Designing a nanobody against Leptonema illini Prp

The target is ribosomal processing cysteine protease Prp from Leptonema illini, possibly a single domain of it: MIEISLRSDSEGRLTELQATGHAGLAVKGNDILCAAVSALLENLAAGLSEVVKAAEVRRDGDELRILIRPEAATELLCGTTLLTLKRLQSQHPDRIRITIQPELS

The starting binder is a nanobody (VHH): DVQLVESGGGVVQPGGSLRLSCVASGYISVDYVLGWYRQAPGKEREKVAHINSFGGTGYADSAKGRFTISRDESKNTVYLQMNSLRPEDTAAYYCRALDLVLDRTYWGQGTLVTVSS

The predicted pose of the binder on its target:
């Protein structure tokens, strides 16, 4: 199960993305979905942290966490990535879970 | 240009319910926030609720537990379900779209909600 967790600020802007579980079960190299999700997430992380320079990327085991300082460019990158991830989720609802964390108020 | 058309306002007794709808047309970037605001006579416009492009929601304290924002992406429609209505909820209710990429704000014309005892 690939799990993606999202958190936004009080204005609805994305401030955190956390992902786990892209390591797949059992058969190495046969998990095309995990590879696709991993490529999307790595592209997003690089775009946010190295190109826009508005995010911190943390890796711990199989966990990826992106802490985002929202601006127009981060919203564009996150929007396109989440659009694609939601399409993959609709095609593989037993493999991908996207959850929305409560806002901290 | 984005156009927002609200509907569902009306007159209701205290404790009643209404469901507001806002149909969006035109171009909005892939990342946006849709919301409901209200303005009572003699008061400033205030946020009631928002929903963003990935489904995250937020509510004003006055709306928590009574109002629910939701959307139907296939119809480009955002809803506000208002339950347990009180006289102080009487206001013009406005739909707002914020395009987070273009930093552009769009408003509907509003729909009137009257809660009379």
């Amino acid at each position: 199960m690939i799990e993606i967790s999202l958190r936004s600020d009080s204005e609805g802007r994305l401030t955190e993305l956390q992902a786990t579980g892209h390591a797949g079960l059992a058969v190495k190299g046969n998990d095309i979905l995990c590879a696709a999700v991993s490529a999307l997430l790595e592209n997003l992380a690089a775009g946010l942290s190295e190109v826009v320079k508005a995010a911190e990327v943390r890796r711990d085991g199989d966990e990826l966490r992106i802490l985002i300082r929202p601006e127009a460019a981060t919203e564009l990158l996150c929007g396109t990535t989440l659009l694609t991830l939601k399409r993959l989720q609709s095609q593989h609802p037993d493999r991908i879970r996207i959850t929305i964390q409560p806002e901290l108020s | 240009d984005v156009q927002l058309v609200e509907s569902g306002g009306g007159v209701v007794q205290p404790g009643g319910s209404l469901r507001l709808s806002c149909v969006a047309s035109g171009y909005i970037s892939v990342d946006y926030v849709l919301g409901w605001y209200r303005q009572a006579p003699g008061k400033e416009r205030e946020k009631v609720a928002h929903i963003n492009s990935f489904g995250g929601t937020g509510y004003a304290d006055s709306a928590k537990g009574r109002f629910t924002i939701s959307r139907d992406e296939s119809k480009n429609t955002v809803y506000l379900q208002m339950n347990s209505l009180r006289p102080e909820d009487t206001a013009a209710y406005y739909c707002r779209a914020l395009d987070l990429v273009l930093d552009r704000t769009y408003w509907g014309q509003g729909t009137l909600v009257t809660v009379s005892s």

The site includes a helical stretch of the target from A72 to K86, strand residues L6, S8 and I100, a loop from D9 to L14, and loop residue E103. The binder's CDR1 lies mainly against the helix, CDR2 meets the strands and loop, and CDR3 reaches both helix and loop. Numbering runs sequentially along each chain rather than by an antibody scheme.

All structures and binding outcomes here come from computation, not measurement. Each trial mutates the binder and compares it with the parent, the best design so far, which stays in place unless a replacement is stated.

Q: What does G55W do in CDR2?

A: The calculation strongly disfavors it. G55 only grazes target I100, and with tryptophan the model cannot place the binder reliably. The large ring may not fit, or the loop may need glycine's flexibility.

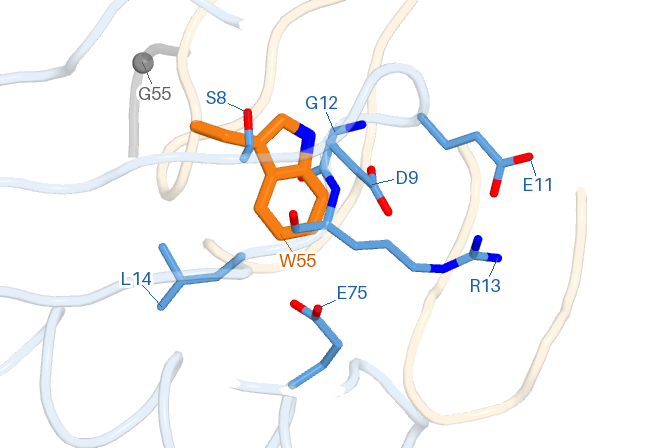
G55W laid onto the parent's pose near target S8, G12 and L14, with the old side chain gray, the new one orange and target residues blue. In every panel, a dashed line is a polar contact in that particular model; a bond that most other predictions lack is treated as absent in the text.

Q: How does H50N/G58D fare in CDR2?

A: The pair is computed to be unfavorable. H50 rests on target G12 and hydrogen-bonds to target E103, whereas N50 keeps no lasting contact. D58 touches target S10 but brings a negative charge near target E103. Binder K47 also loses its hydrogen bond to the target S10 backbone. Either mutation could be responsible.

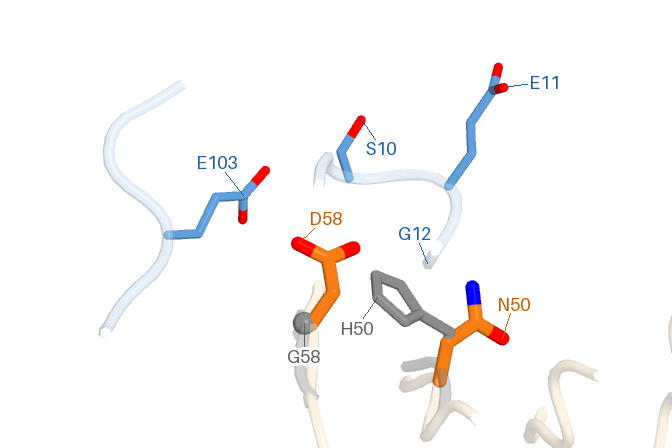
H50N/G58D with target S10, G12 and E103.

Q: What comes of D31N in CDR1?

A: The design is more likely to bind, by the model, and becomes the parent. D31 holds a negative charge against target E75. Asparagine is similar in size but neutral, and hydrogen-bonds to the E75 backbone. Relieving repulsion while adding a donor probably explains the gain.

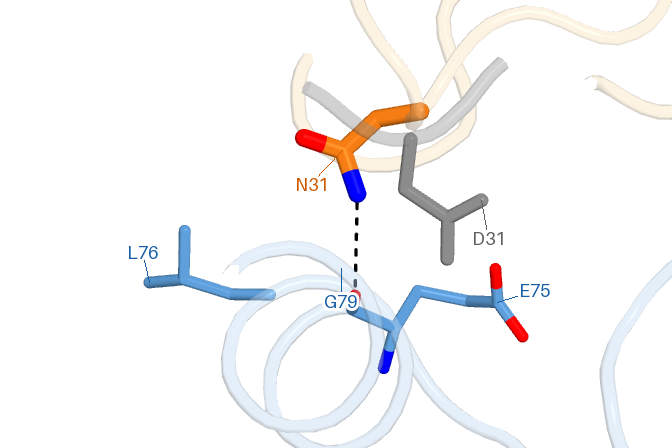
D31N with target E75, L76 and G79.

Q: How does CDR2 respond to N52D/G56D?

A: This variant is computed to be very unfavorable. In the parent, N52 hydrogen-bonds to target S8 and the G12 backbone, while G56 brushes target I100. The variant has no dependable placement. Aspartate lacks asparagine's donor group, and both mutations add negative charge near an acidic loop, so either could hurt.

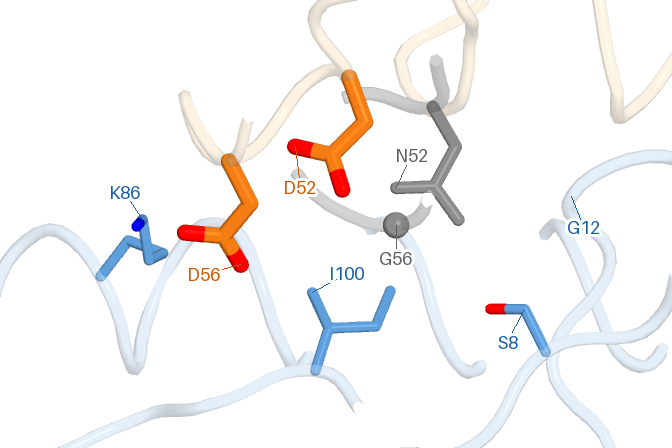
N52D/G56D with target S8, G12 and I100.

Q: What about F54R/G56A, also in CDR2?

A: Binding is far less likely, by the model. F54 nestles against target L6, L14 and L82, and the variant's position is uncertain. A charged arginine would suit these leucines poorly, though this trial cannot separate it from the alanine.

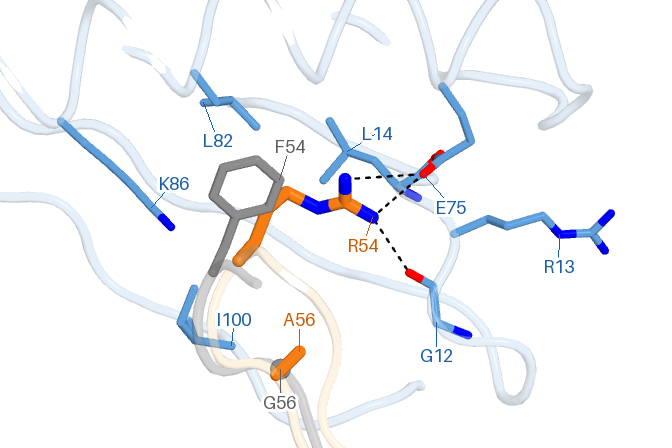
F54R/G56A with target L14, L82 and I100.

Q: What does F54G do alone?

A: It is heavily disfavored by the calculation. Glycine removes the ring that covers the target leucines, and the model finds no convincing complex. This hydrophobic contact appears to anchor the binder.

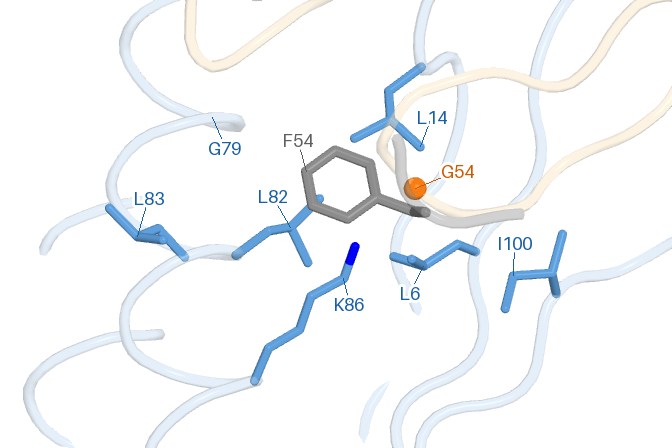
F54G with target L6, L14 and L82.

Q: How does H50V/F54L compare in CDR2?

A: The design is much less likely to bind, by the model. The parent's H50 lies against target S10 and G12, but the variant cannot be positioned with confidence. Leucine keeps position 54 hydrophobic yet may fill the patch less well than a ring. Losing the histidine could also matter.

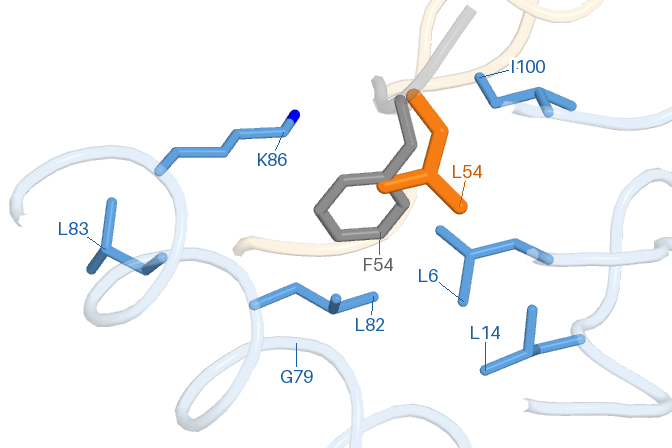
F54L with target L6, L14 and L82.

Q: What follows from G56A/L100I, in CDR2 and CDR3?

A: The calculation disfavors the pair. A56 only skims target S8 and I100. Binder L100 leans on target R13 and E75, while its isoleucine replacement keeps only E75. Binder V30 also loses target L83. The change in side-chain shape may loosen the fit along the helix.

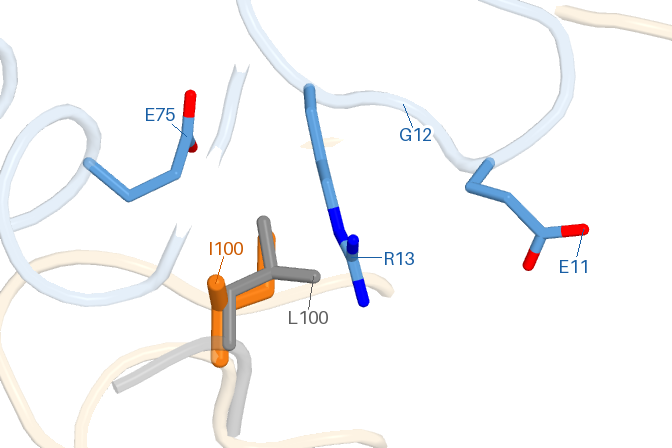
L100I with target R13 and E75.

Q: What does L102A/D103E do in CDR3?

A: The computed outcome is essentially unchanged. Neither original residue holds a persistent contact. A102 makes none either, and binder E103 just reaches target A72, so the interface is little altered.

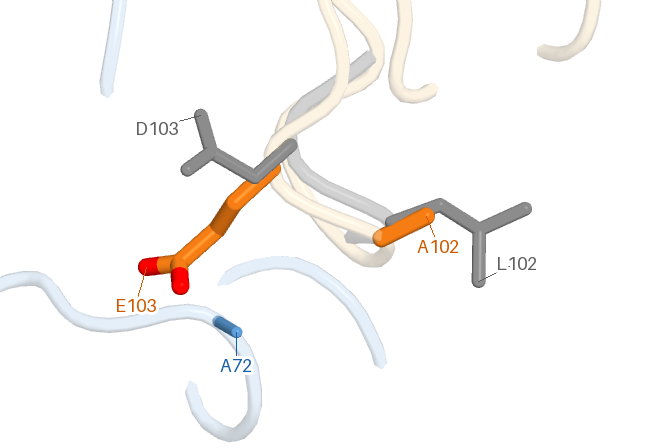
L102A/D103E with target A72.

Q: How does V33I/N52Q fare, in CDR1 and CDR2?

A: It is computed to be strongly unfavorable. V33 sits against target G12, whereas I33 only brushes E11 and G12. Q52 keeps the hydrogen bond to target S8 but loses the one to the G12 backbone. The binder shifts, separating its V30, K47 and F54 from target L83, S10 and L6, respectively. Each mutation adds a carbon, suggesting little spare room around this loop.

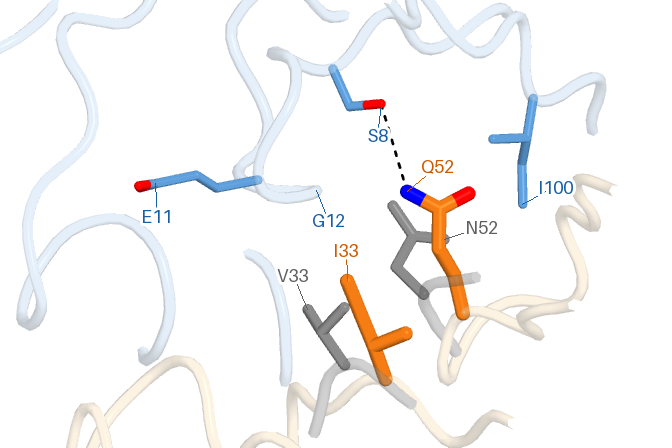
V33I/N52Q with target S8, E11 and G12.

Q: What happens with V30I/Y32T in CDR1?

A: Binding is about as likely as before, by the model. I30 keeps valine's contacts with target G79 and L83 and extends to L82. Position 32 stays clear of the target with either residue. The extra hydrophobic contact brings no evident gain here.

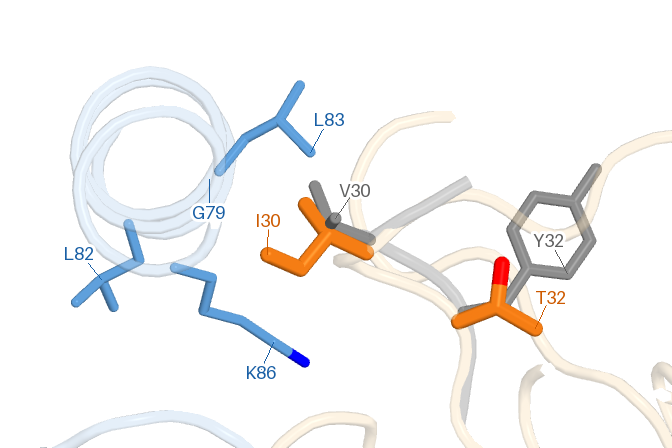
V30I/Y32T with target G79, L82 and L83.

Q: And V30I/L100T, in CDR1 and CDR3?

A: The calculation favors this pair, which becomes the parent. I30 touches target G79 and L83, as valine does. T100 gives up leucine's contact with target R13 but stays against E75 and hydrogen-bonds to it. Binder D103 gains a salt bridge to target R13. A hydroxyl is a plausible partner for glutamate, although threonine is not tested alone.

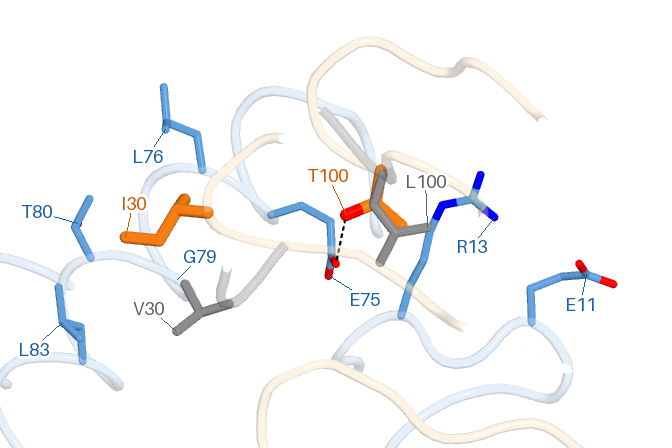
V30I/L100T with target R13, E75, G79 and L83.

Q: What does L98E do in CDR3?

A: The calculation shows no real preference. L98 lightly touches target E11 and R13. E98 forms a salt bridge with R13, and binder N52 settles against target G12. The cost of taking charges out of water may offset the new pairing.

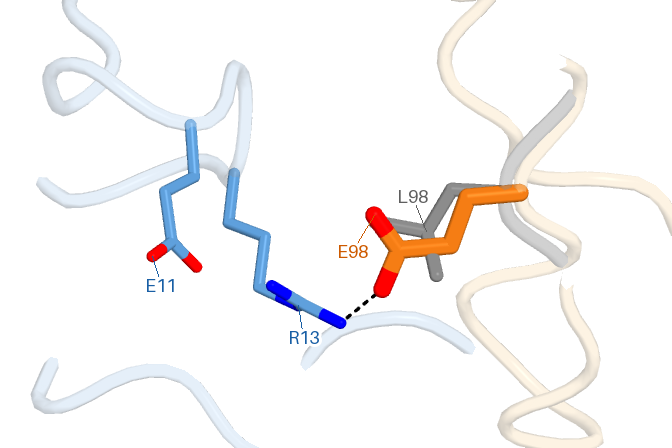
L98E with target E11 and R13.

Q: How does F54D/T100K fare, in CDR2 and CDR3?

A: The pair is sharply disfavored by the calculation. It replaces both the ring on the target leucines and the hydroxyl bonded to target E75, leaving no trustworthy placement. Lysine could in principle pair with E75, but aspartate is probably a poor match for the hydrophobic patch.

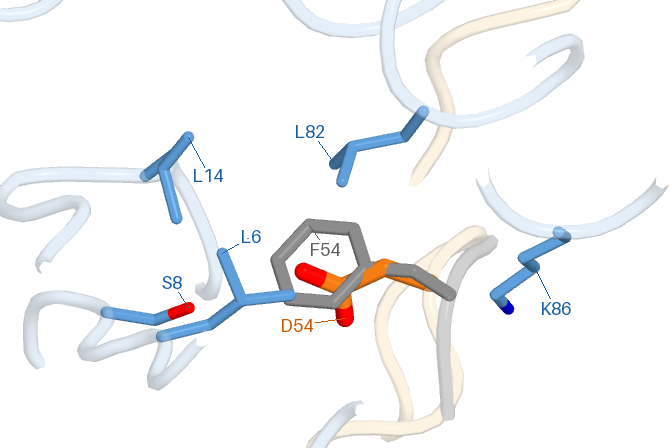
F54D laid onto the parent's pose, with target L6, L14 and L82.

Q: What comes of Y32I/F54Y, in CDR1 and CDR2?

A: The pair is computed to be favorable and is carried forward as the parent. Y54 keeps the contacts with target L6, L14 and L82 and also reaches K86, while I32 stays off the target. Binder N52 gains contact with target G12 as H50 loses it. Tyrosine preserves the ring and adds a polar tip that may suit the patch's edge, though an indirect effect of I32 remains possible.

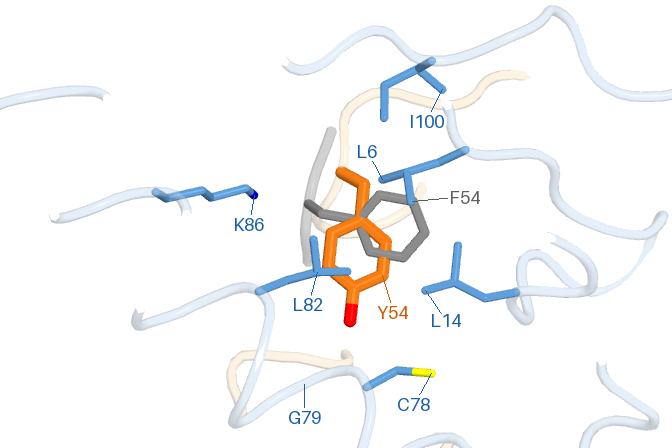
F54Y with target L6, L14, L82 and K86.

Q: What does G56A do alone in CDR2?

A: It is computed to be roughly neutral. Glycine grazes target I100, and alanine grazes both I100 and S8. This suggests that its partners, F54R and L100I, drive the earlier losses, although the parent has since changed.

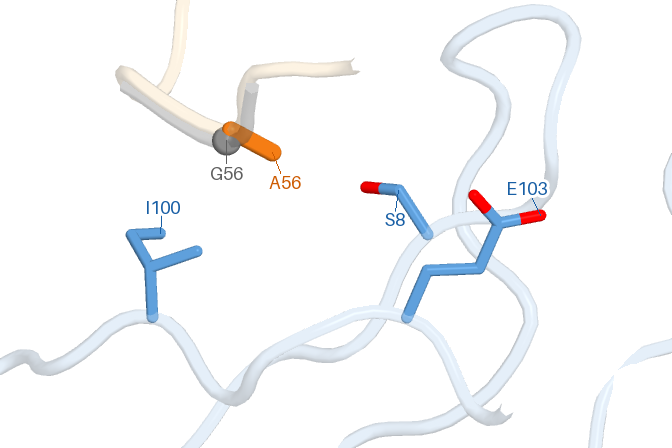
G56A with target S8 and I100.

Q: What about V33F/G58Y, in CDR1 and CDR2?

A: The model makes binding far less likely. V33 contacts target E11 and G12, but F33 keeps only E11. Y58, like glycine, scarcely reaches target E103. Binder L98 gains contact with target E11, while N52 loses its hydrogen bond to the G12 backbone. Bulk at position 33 may hold the target loop away.

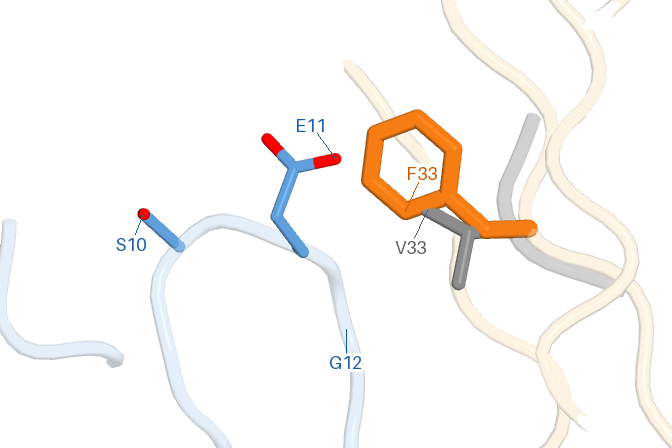
V33F with target S10, E11 and G12.

Q: How does V33L/T100V compare, in CDR1 and CDR3?

A: It is computed to be highly unfavorable. In this parent, V33 meets target E11 and G12, and T100 touches target R13 and hydrogen-bonds to E75. The variant's placement is unresolved. Leucine adds bulk and valine removes the hydroxyl, so either could account for the loss.

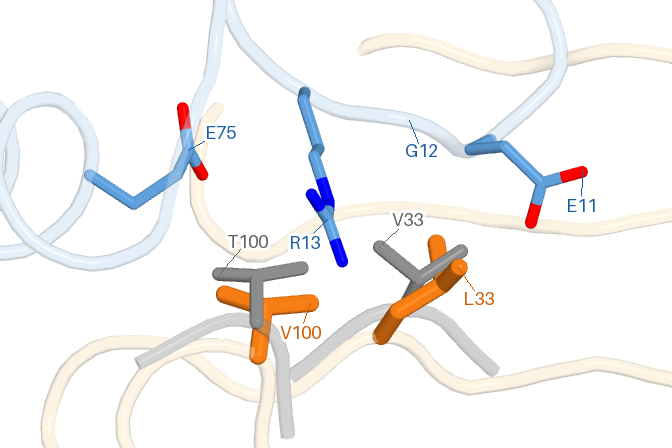
V33L/T100V with target E11, G12, R13 and E75.

Q: What does L98R/D103E do in CDR3?

A: The design is more likely to bind, by the model, and becomes the parent. R98 gives up leucine's faint contacts with target E11 and R13. Binder position 103 trades its salt bridge to target R13 for contact with A72. Binder I30 gains target L82, while R96 loses a salt bridge to target E11. These contacts do not clearly explain the improvement.

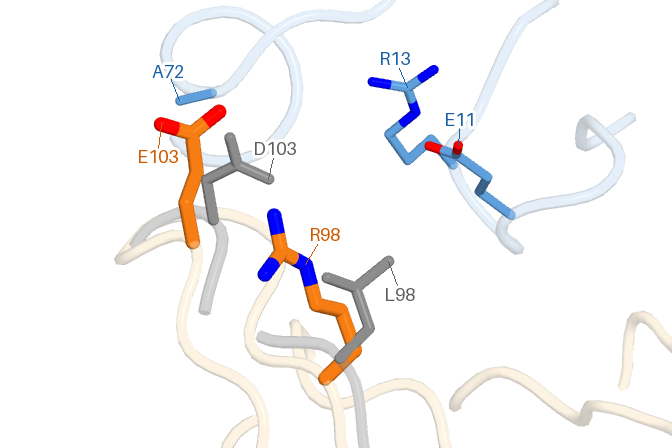
L98R/D103E with target E11, R13 and A72.

The best design overall carries V30I/D31N/Y32I/F54Y/L98R/L100T/D103E. It has a confidently modelled interface and is far more likely to bind than the start, by the model.

Its sequence is: DVQLVESGGGVVQPGGSLRLSCVASGYISINIVLGWYRQAPGKEREKVAHINSYGGTGYADSAKGRFTISRDESKNTVYLQMNSLRPEDTAAYYCRARDTVLERTYWGQGTLVTVSS

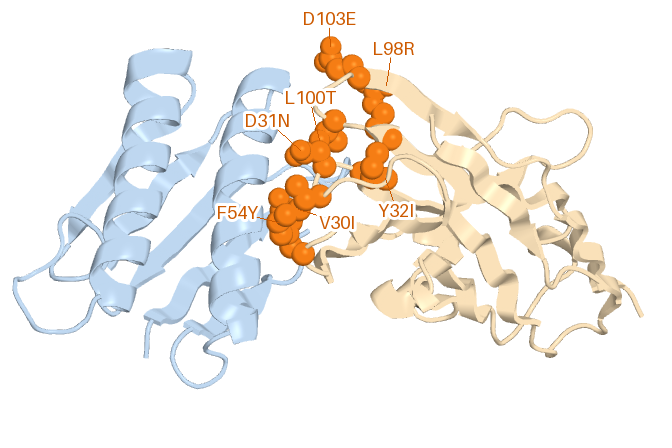
The whole final complex, with the target pale blue, the binder pale orange and side chains that differ from the start as orange spheres.

The predictions favor an aromatic ring at binder position 54, covering target L6, L14 and L82, with tyrosine in the best design. Along the target helix, they favor a neutral hydrogen-bond donor at binder 31 and a small hydroxyl side chain at binder 100, both meeting target E75. Hydrophobic binder I30 covers target G79, L82 and L83, while binder V101 meets target E75 and L76, and binder E103 rests on target A72.

At the target's S8 to G12 stretch, the predictions favor keeping the binder's compact V33 and its hydrogen-bonding K47, H50 and N52. They disfavor tryptophan at binder 55, an acid at 31, and every tested variant that enlarges 33, replaces 50 or 52, or removes the ring at 54, though most of those involve paired mutations. Salt bridges to target R13 or E11 appear optional, while a close fit and well-placed hydrogen bonds seem to matter more.